# A helical minibinder against an OsmC-like protein from Aeropyrum

The binder covered a mixed surface on its target, the OsmC-like protein from Aeropyrum. Target helices supplied a hydrophobic patch of methionine, leucine and valine, bordered by charged side chains. Beside it lay a short loop carrying glycine and tyrosine, and a stretch of loop near the target's N-terminus.

Target sequence: MAGSSEKFKIVLKPVTAEAVPSGDAVKVTTGGVQIDVYPEREAGGPERGLTPLGLLAASLASCEVLMSRLVGRMLGYNGFDVRVAVTADVQVAEGLRSLSIRYVFKGVDIDTANLIVSKVKELCPVYNSLVRNGVSVEENVEVE

The 77-residue binder met this surface with two helices and began with this sequence: SSPAEIRQQIENAKQFFADYVQDSQEEIAYIIEENGGAGDPEVRKEIEDIQQNVESMAEIMEEMLEFLEAKLEAALQ

This is the structural model for those sequences.
């Protein structure tokens, strides 16, 4: 029924990605999509290209947007927009040191935006997978 | 937001949670039917994961409703 677009399920299933070498890149297949991933620029990769660390930052940024939209629906609200920018500071051997997350909302007041962000951190599986002891998190919440 | 708008948000939020609980119960029933019961440990774990998610969502929804009720009370002042 058309209600599938209104139905929500938050039980997630395991996901799989396969990566194989392909010249100077790695071909990654996941979710029926194939993408090329390159070494970090500092490790000899191209000036422009998707990298493993870029994927890490992108996965968090996209999850934050999707979860913000979900929380908005949970609050009974359908008329806002949100943009999320993530910077991940990752160092060799140490791993993830810090995250900087910038949220820009349109269509909600600042109190509502702050509540949304608070609940997004409880619900976002990527955020909760990445944030652990020793990871510094800085958040900036803005309303246009 | 006007009191009328906030009241509508509260009703929408309650309906969202009611739908979520119903969808979860239907998923559990489907899992049981598809597997001929819940005796298999892996089937039981899947069901328990759904139940745990409902409990976690209930706690989050309760906090959100408290926020909305406080917002409504302020708007009626």
């Amino acid at each position: 029924m058309a209600g599938s677009s209104e139905k929500f399920k938050i039980v997630l299933k395991p996901v799989t990605a396969e990566a194989v070498p392909s010249g100077d890149a790695v071909k990654v297949t996941t979710g029926g999509v194939q993408i090329d991933v390159y070494p970090e620029r500092e490790a000899g990769g191209p000036e422009r290209g998707l990298t493993p660390l870029g994927l890490l930052a992108a996965s968090l940024a996209s999850c934050e947007v999707l979860m913000s939209r979900l929380v908005g629906r949970m609050l009974g609200y359908n008329g806002f927009d949100v943009r999320v920018a993530v910077t991940a500071d990752v160092q060799v051997a140490e791993g993830l040191r810090s995250l900087s997350i910038r949220y820009v909302f349109k269509g909600v007041d600042i109190d509502t935006a702050n509540l949304i962000v608070s609940k997004v951190k409880e619900l976002c599986p990527v955020y909760n997978s990445l944030v652990r002891n020793g990871v510094s998190v800085e958040e900036n919440v803005e309303v246009e | 937001s006007s009191p009328a708008e906030i009241r509508q948000q509260i009703e929408n939020a309650k309906q969202f949670f009611a739908d979520y609980v119903q969808d979860s119960q239907e998923e559990i029933a489907y899992i049981i039917e598809e597997n001929g019961g819940a005796g298999d440990p892996e089937v039981r774990k899947e069901i328990e994961d759904i139940q745990q998610n409902v409990e976690s969502m209930a706690e989050i929804m309760e906090e959100m409703l408290e926020f909305l009720e406080a917002k409504l009370e302020a708007a009626l002042q």

All structures and outcomes were computed rather than measured, with each effect judged by comparing predicted interfaces. Every round made one or more substitutions in the best design so far, called the reference.

## The hydrophobic patch and the loop beside it

In round 1, predicted binding after I60→L was far better than that of the reference, the starting design. On binder helix 2, I60 had rested against target K119 and L123. Leucine kept L123 and reached target F8 and M74, linking the N-terminal loop to the helical patch. The two side chains are the same size, but leucine branches farther from the backbone, and that shape probably fitted this spot better.

Elsewhere, binder Q9, N53 and S56 gained hydrogen bonds to the target backbone at L75, V11 and K9, respectively, while binder F16 and Y20 lost contacts with the N-terminal loop. The benefit may therefore have included a wider resettling. I60→L was carried forward.

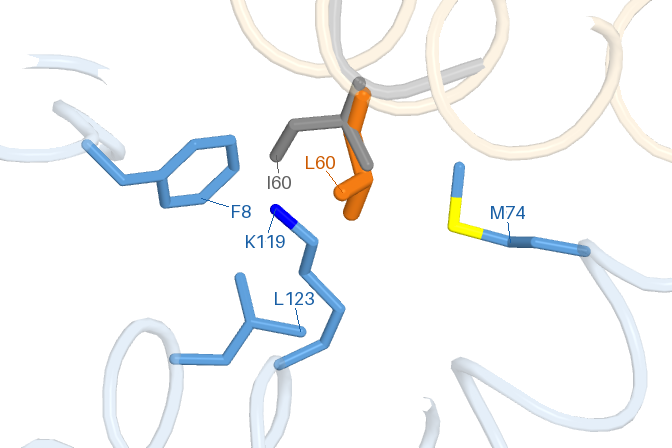
I60→L with target F8, M74, K119 and L123, the old binder laid onto the new pose; the old side chain is gray, the new one orange and the target's residues blue. Each close-up shows one of several predicted models, with close polar atoms joined by dashes; the discussion ignores those that don't recur across predictions.

In round 2, the binder with Q9→L was predicted to outbind the reference. On helix 1, glutamine had touched target G76 and Y77 and hydrogen-bonded to the backbone of target L75. Leucine gave up that bond but stayed against G76 and Y77, while binder A13 gained contact with target L75, and binder F67 with target T112. An exposed hydrogen bond competes with water, so covering the loop with a nonpolar side chain may have been worth more. Q9→L joined the reference.

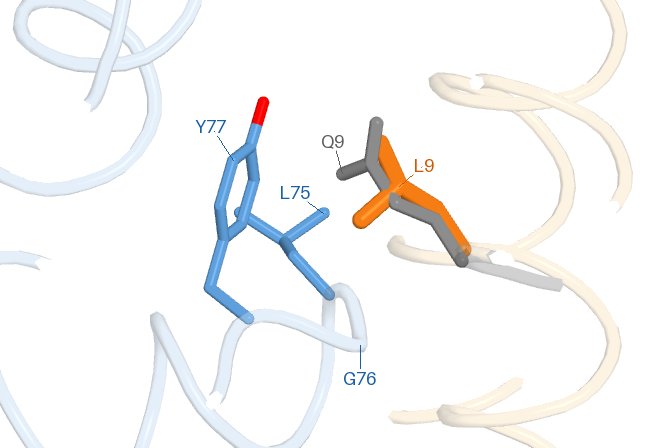
Q9→L beside target L75, G76 and Y77.

## Along helix 1 and across to helix 2

Round 3 brought E11→A, and modelled binding remained about unchanged relative to the reference. Neither side chain at this helix 1 position made lasting contact with the target, which probably explains why removing the charge mattered little. The substitution was not kept.

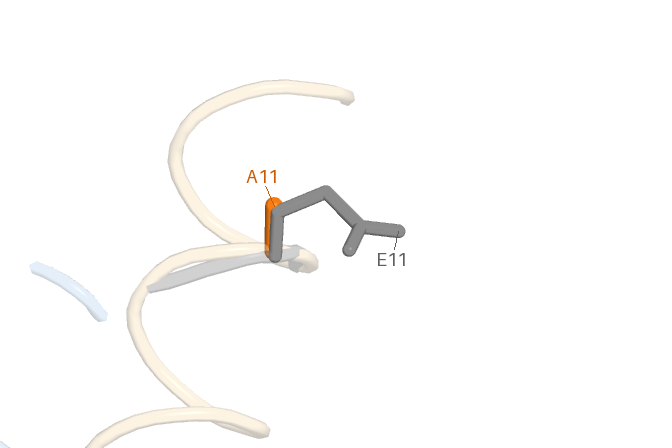
E11→A, with no target residue near enough to be drawn.

In round 4, F16→W left the binder on par with the reference in predicted binding. Phenylalanine on helix 1 had lain against target L70, R73 and M74, and tryptophan covered the same residues. The site apparently had room for a larger aromatic ring without rewarding it. The reference retained F16.

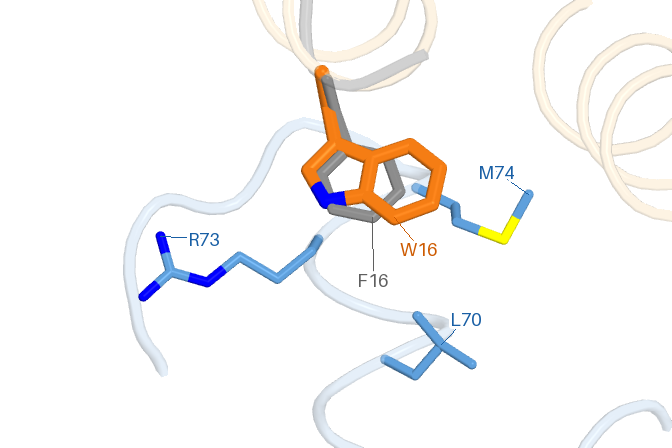
F16→W beside target L70, R73 and M74.

In round 5, computed binding after L9→A + Q52→H was far worse than that of the reference. Alanine still touched target G76 and Y77, although a methyl group buries much less surface than leucine does. On helix 2, Q52 had only grazed target K9 and V11, whereas histidine hydrogen-bonded to the K9 backbone and leaned on V11. Binder L68 also reached target Y77.

Added contacts thus did not ensure a better prediction. Lost bulk at position 9 was a plausible cause, but neither substitution was tested alone. Both were dropped.

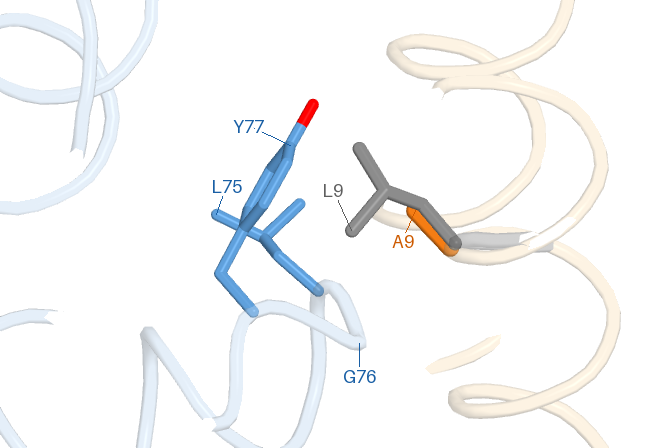
L9→A beside target L75, G76 and Y77.

In round 6, the binder with A13→I was predicted to underperform the reference by a wide margin. Both side chains touched target L75 from helix 1, but with isoleucine the neighbouring contacts changed. Binder N12 moved its hydrogen bond from the backbone of target G76 to that of L75, binder L9 lost G76, and binder M57 lost target I10, although binder Q52 gained target V11. The bulkier, branched residue probably acted as a wedge where the helix needed to sit close. Alanine stayed.

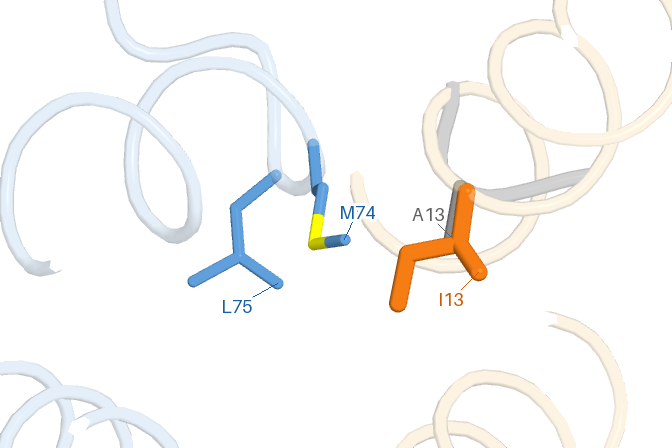
A13→I beside target M74 and L75, with the old binder laid onto the new pose.

Round 7 introduced N12→R + E59→A, and predicted binding held level with the reference. Arginine reproduced asparagine's contact with target G76, including the backbone hydrogen bond, consistent with both being able to donate one. On helix 2, E59 had merely brushed target F8, and alanine had no persistent partner. Little changed at the interface, and neither substitution was adopted.

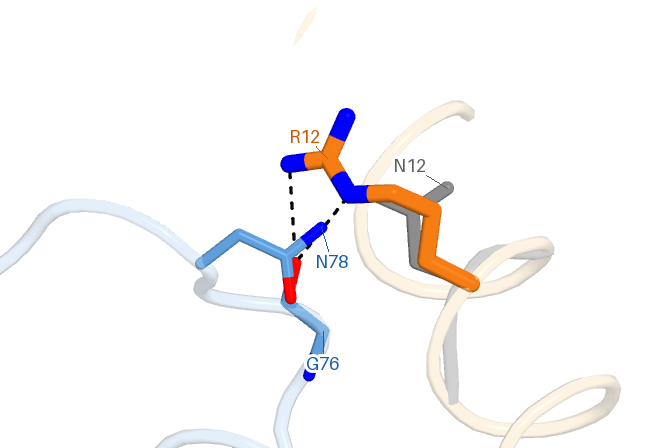
N12→R beside target G76 and N78.

## Where helix 2 meets the target's helices

In round 8, F16→W + M64→L made the binder superior to the reference in predicted binding. Tryptophan again kept phenylalanine's contacts with target L70, R73 and M74. On helix 2, M64 had spread across target M74, L75, L115 and K119, whereas leucine sat against V71, M74 and L75. Binder E63 also came to rest against target K119.

Because F16→W alone had been neutral against the same reference, the gain most likely came from M64→L, though the two could have cooperated. Leucine is shorter and less flexible than methionine, and may have nested more snugly beside target V71. Both substitutions were carried forward.

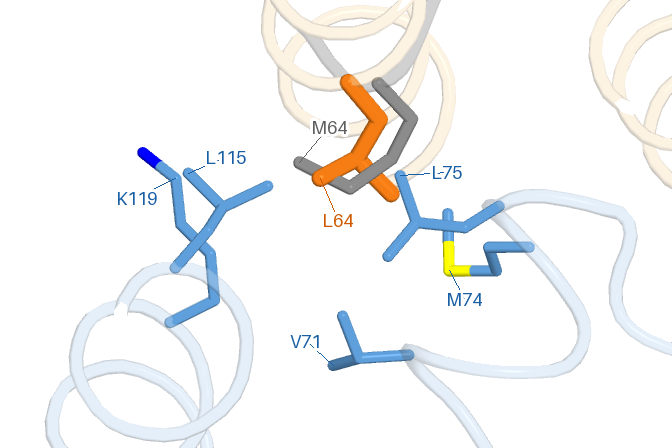
M64→L among target V71, M74, L75, L115 and K119.

In round 9, modelled binding after L64→Q was far worse than that of the new reference. Glutamine remained against target M74 and L75 but lost V71. An amide placed among nonpolar side chains sheds water without finding replacement hydrogen bonds, which probably made it costly here. L64 was retained.

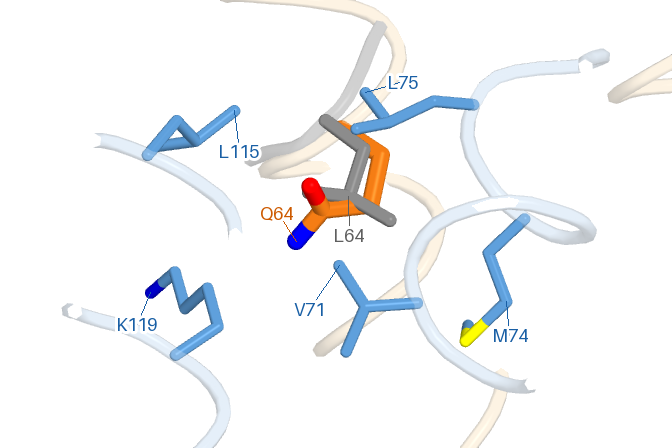
L64→Q among target V71, M74, L75, L115 and K119.

In round 10, the binder with F67→Q fell far short of the reference in predicted binding. The phenylalanine ring, farther along helix 2, had covered target D111, T112 and L115. Glutamine kept only L115 of these and formed a hydrogen bond to target K119.

The binder's placement also shifted. Its S1 bonded to target D109, its L9 and N12 traded target G76 for L75, and its A13 lost L75. The broad ring seemed to help seat the whole binder, a role the new polar contacts did not fill. F67 stayed.

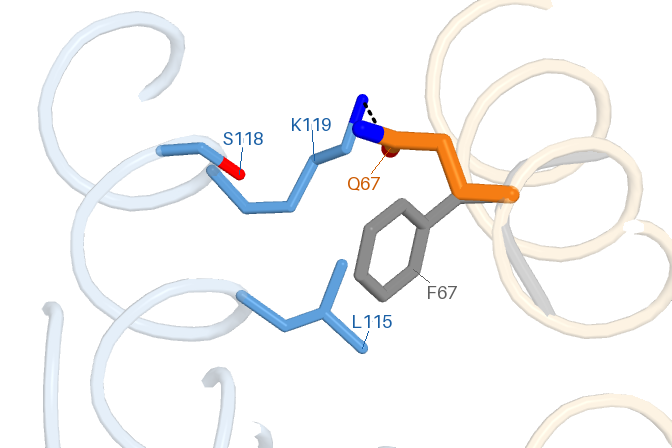
F67→Q near target L115, S118 and K119, with the old binder laid onto the new pose.

## The target's flanking loops

Round 11 tested E55→Q, and computed binding persisted essentially unchanged from the reference. Neither glutamate nor its neutral counterpart engaged the target consistently from this helix 2 position, so the charge appeared unimportant to the interface. The substitution was set aside.

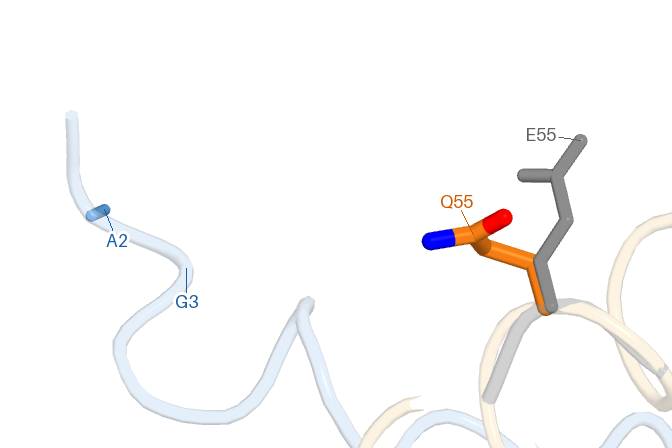
E55→Q with target A2 and G3.

In round 12, L9→M made the binder inferior to the reference in predicted binding. Methionine kept leucine's contact with target Y77 but lost G76, and binder A13 lost target L75. Hydrophobicity alone was evidently not enough. Leucine's compact, branched shape probably covered this loop better than unbranched methionine or glutamine, a reading also compatible with the alanine variant in round 5. L9 remained.

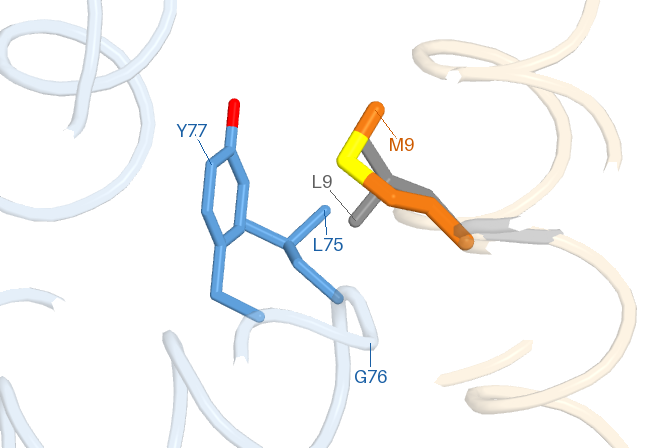
L9→M beside target L75, G76 and Y77.

In round 13, the binder with Q52→K + M61→Y was predicted to match the reference. In that design, binder Q52 rested on target K9 and binder M61 on target M74. Each replacement on helix 2 only skimmed the same partner, while binder L64 gained target L115. Either the loosened contacts contributed little or the changes offset one another. Neither substitution was kept.

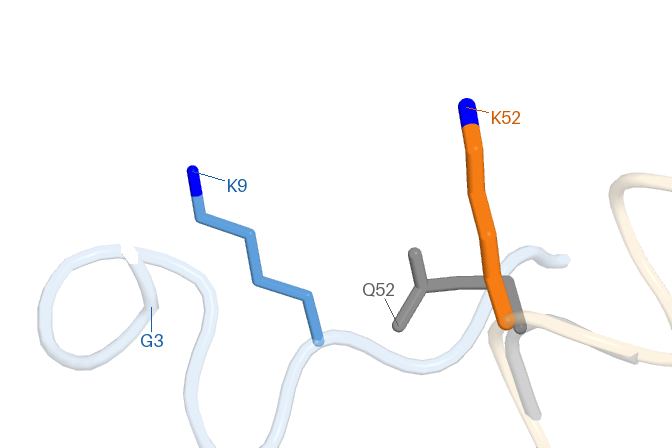
Q52→K near target G3 and K9.

Round 14 brought E59→L, and expected binding stayed about where the reference stood. Neither residue held a contact with the target from this part of helix 2. A hydrophobic side chain generally helps when it has a surface to bury against, and this one apparently found none. E59 was retained.

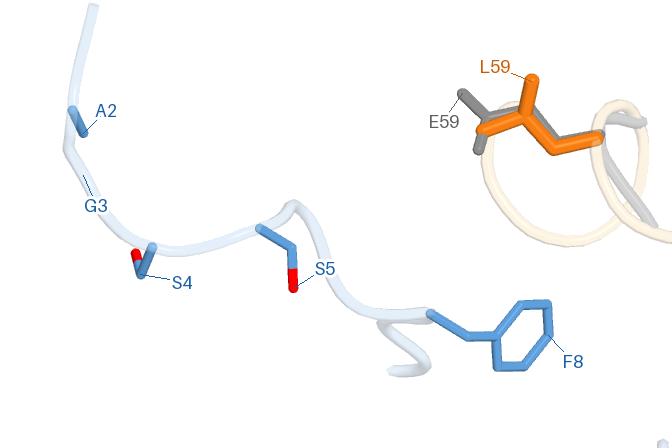
E59→L with target A2, G3, S4, S5 and F8.

In round 15, D49→W left the binder comparable to the reference in modelled binding. Aspartate, early in helix 2, had touched target V11, and tryptophan extended to K13 as well. The added contact lay at the edge of the interface, where the ring may have remained too exposed to help. It was not carried forward.

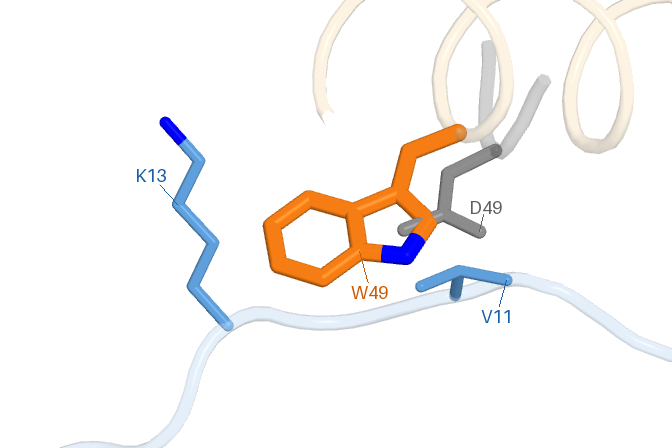
D49→W beside target V11 and K13.

## The middle of helix 2 and target M74

In round 16, predicted binding after L60→A was far worse than that of the reference. Leucine had sat among target F8, M74, K119 and L123, while alanine scarcely reached M74. Binder N53 and S56 also lost their hydrogen bonds to the target backbone at V11 and K9.

A salt bridge from binder E27 to target K9 and new contacts from binder L64 to target L115 and K119 did not compensate. Together with round 1, this suggested that leucine both filled a hollow and helped align helix 2 with the target's N-terminal loop. L60 stayed.

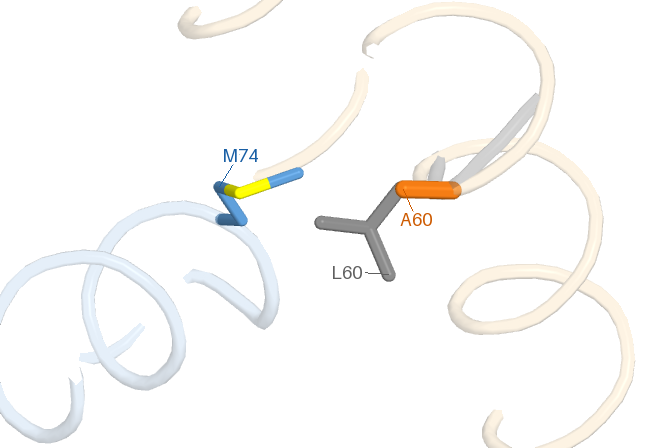
L60→A beside target M74, with the old binder laid onto the new pose.

In round 17, the binder with E55→H + M61→F roughly equalled the reference in computed binding. Histidine, like glutamate, found no stable partner on the target. Phenylalanine made only glancing contact with target M74, where methionine had nestled. As with tyrosine earlier, position 61 seemed to tolerate a ring without benefiting, although both rings were tested alongside another substitution. The reference was unchanged.

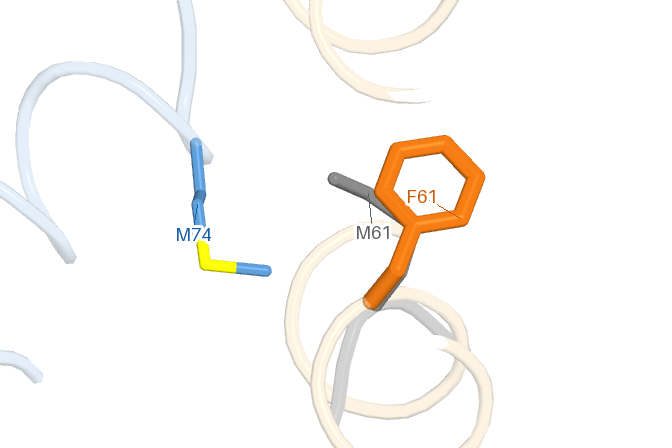
M61→F beside target M74.

## The interface as a whole

The best design was the one from round 8, carrying Q9→L + F16→W + I60→L + M64→L. Its predicted binding was far better than that of the starting design, and its interface was modelled with confidence.

Final sequence: SSPAEIRQLIENAKQWFADYVQDSQEEIAYIIEENGGAGDPEVRKEIEDIQQNVESMAELMEELLEFLEAKLEAALQ

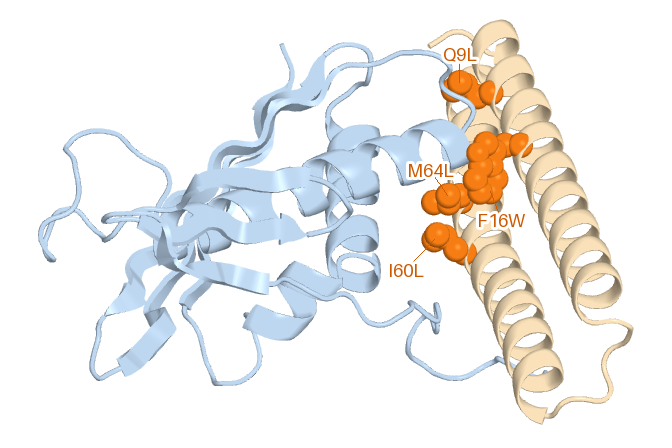
The whole final complex, with the target pale blue, the binder pale orange and the side chains that differ from the start shown as orange spheres.

The predictions favored closely fitting nonpolar side chains along binder helix 2. These were leucine at 60 between target F8, M74 and L123, leucine at 64 against target V71, M74 and L75, and phenylalanine at 67 over target D111, T112 and L115. On helix 1 they favored leucine at 9 against target G76 and Y77, and a small alanine at 13. Either phenylalanine or tryptophan served at 16. Hydrogen bonds from binder N12, N53 and S56 to the target backbone accompanied this arrangement, though their separate worth was not established.

The substitutions tried at binder positions 11, 49, 55 and 59 offered no predicted gain. The changes to avoid, according to the predictions, were shrinking position 60 or returning it to isoleucine, placing polar glutamine at 64 or 67, crowding position 13, and trading the branched leucine at 9 for a long, flexible side chain.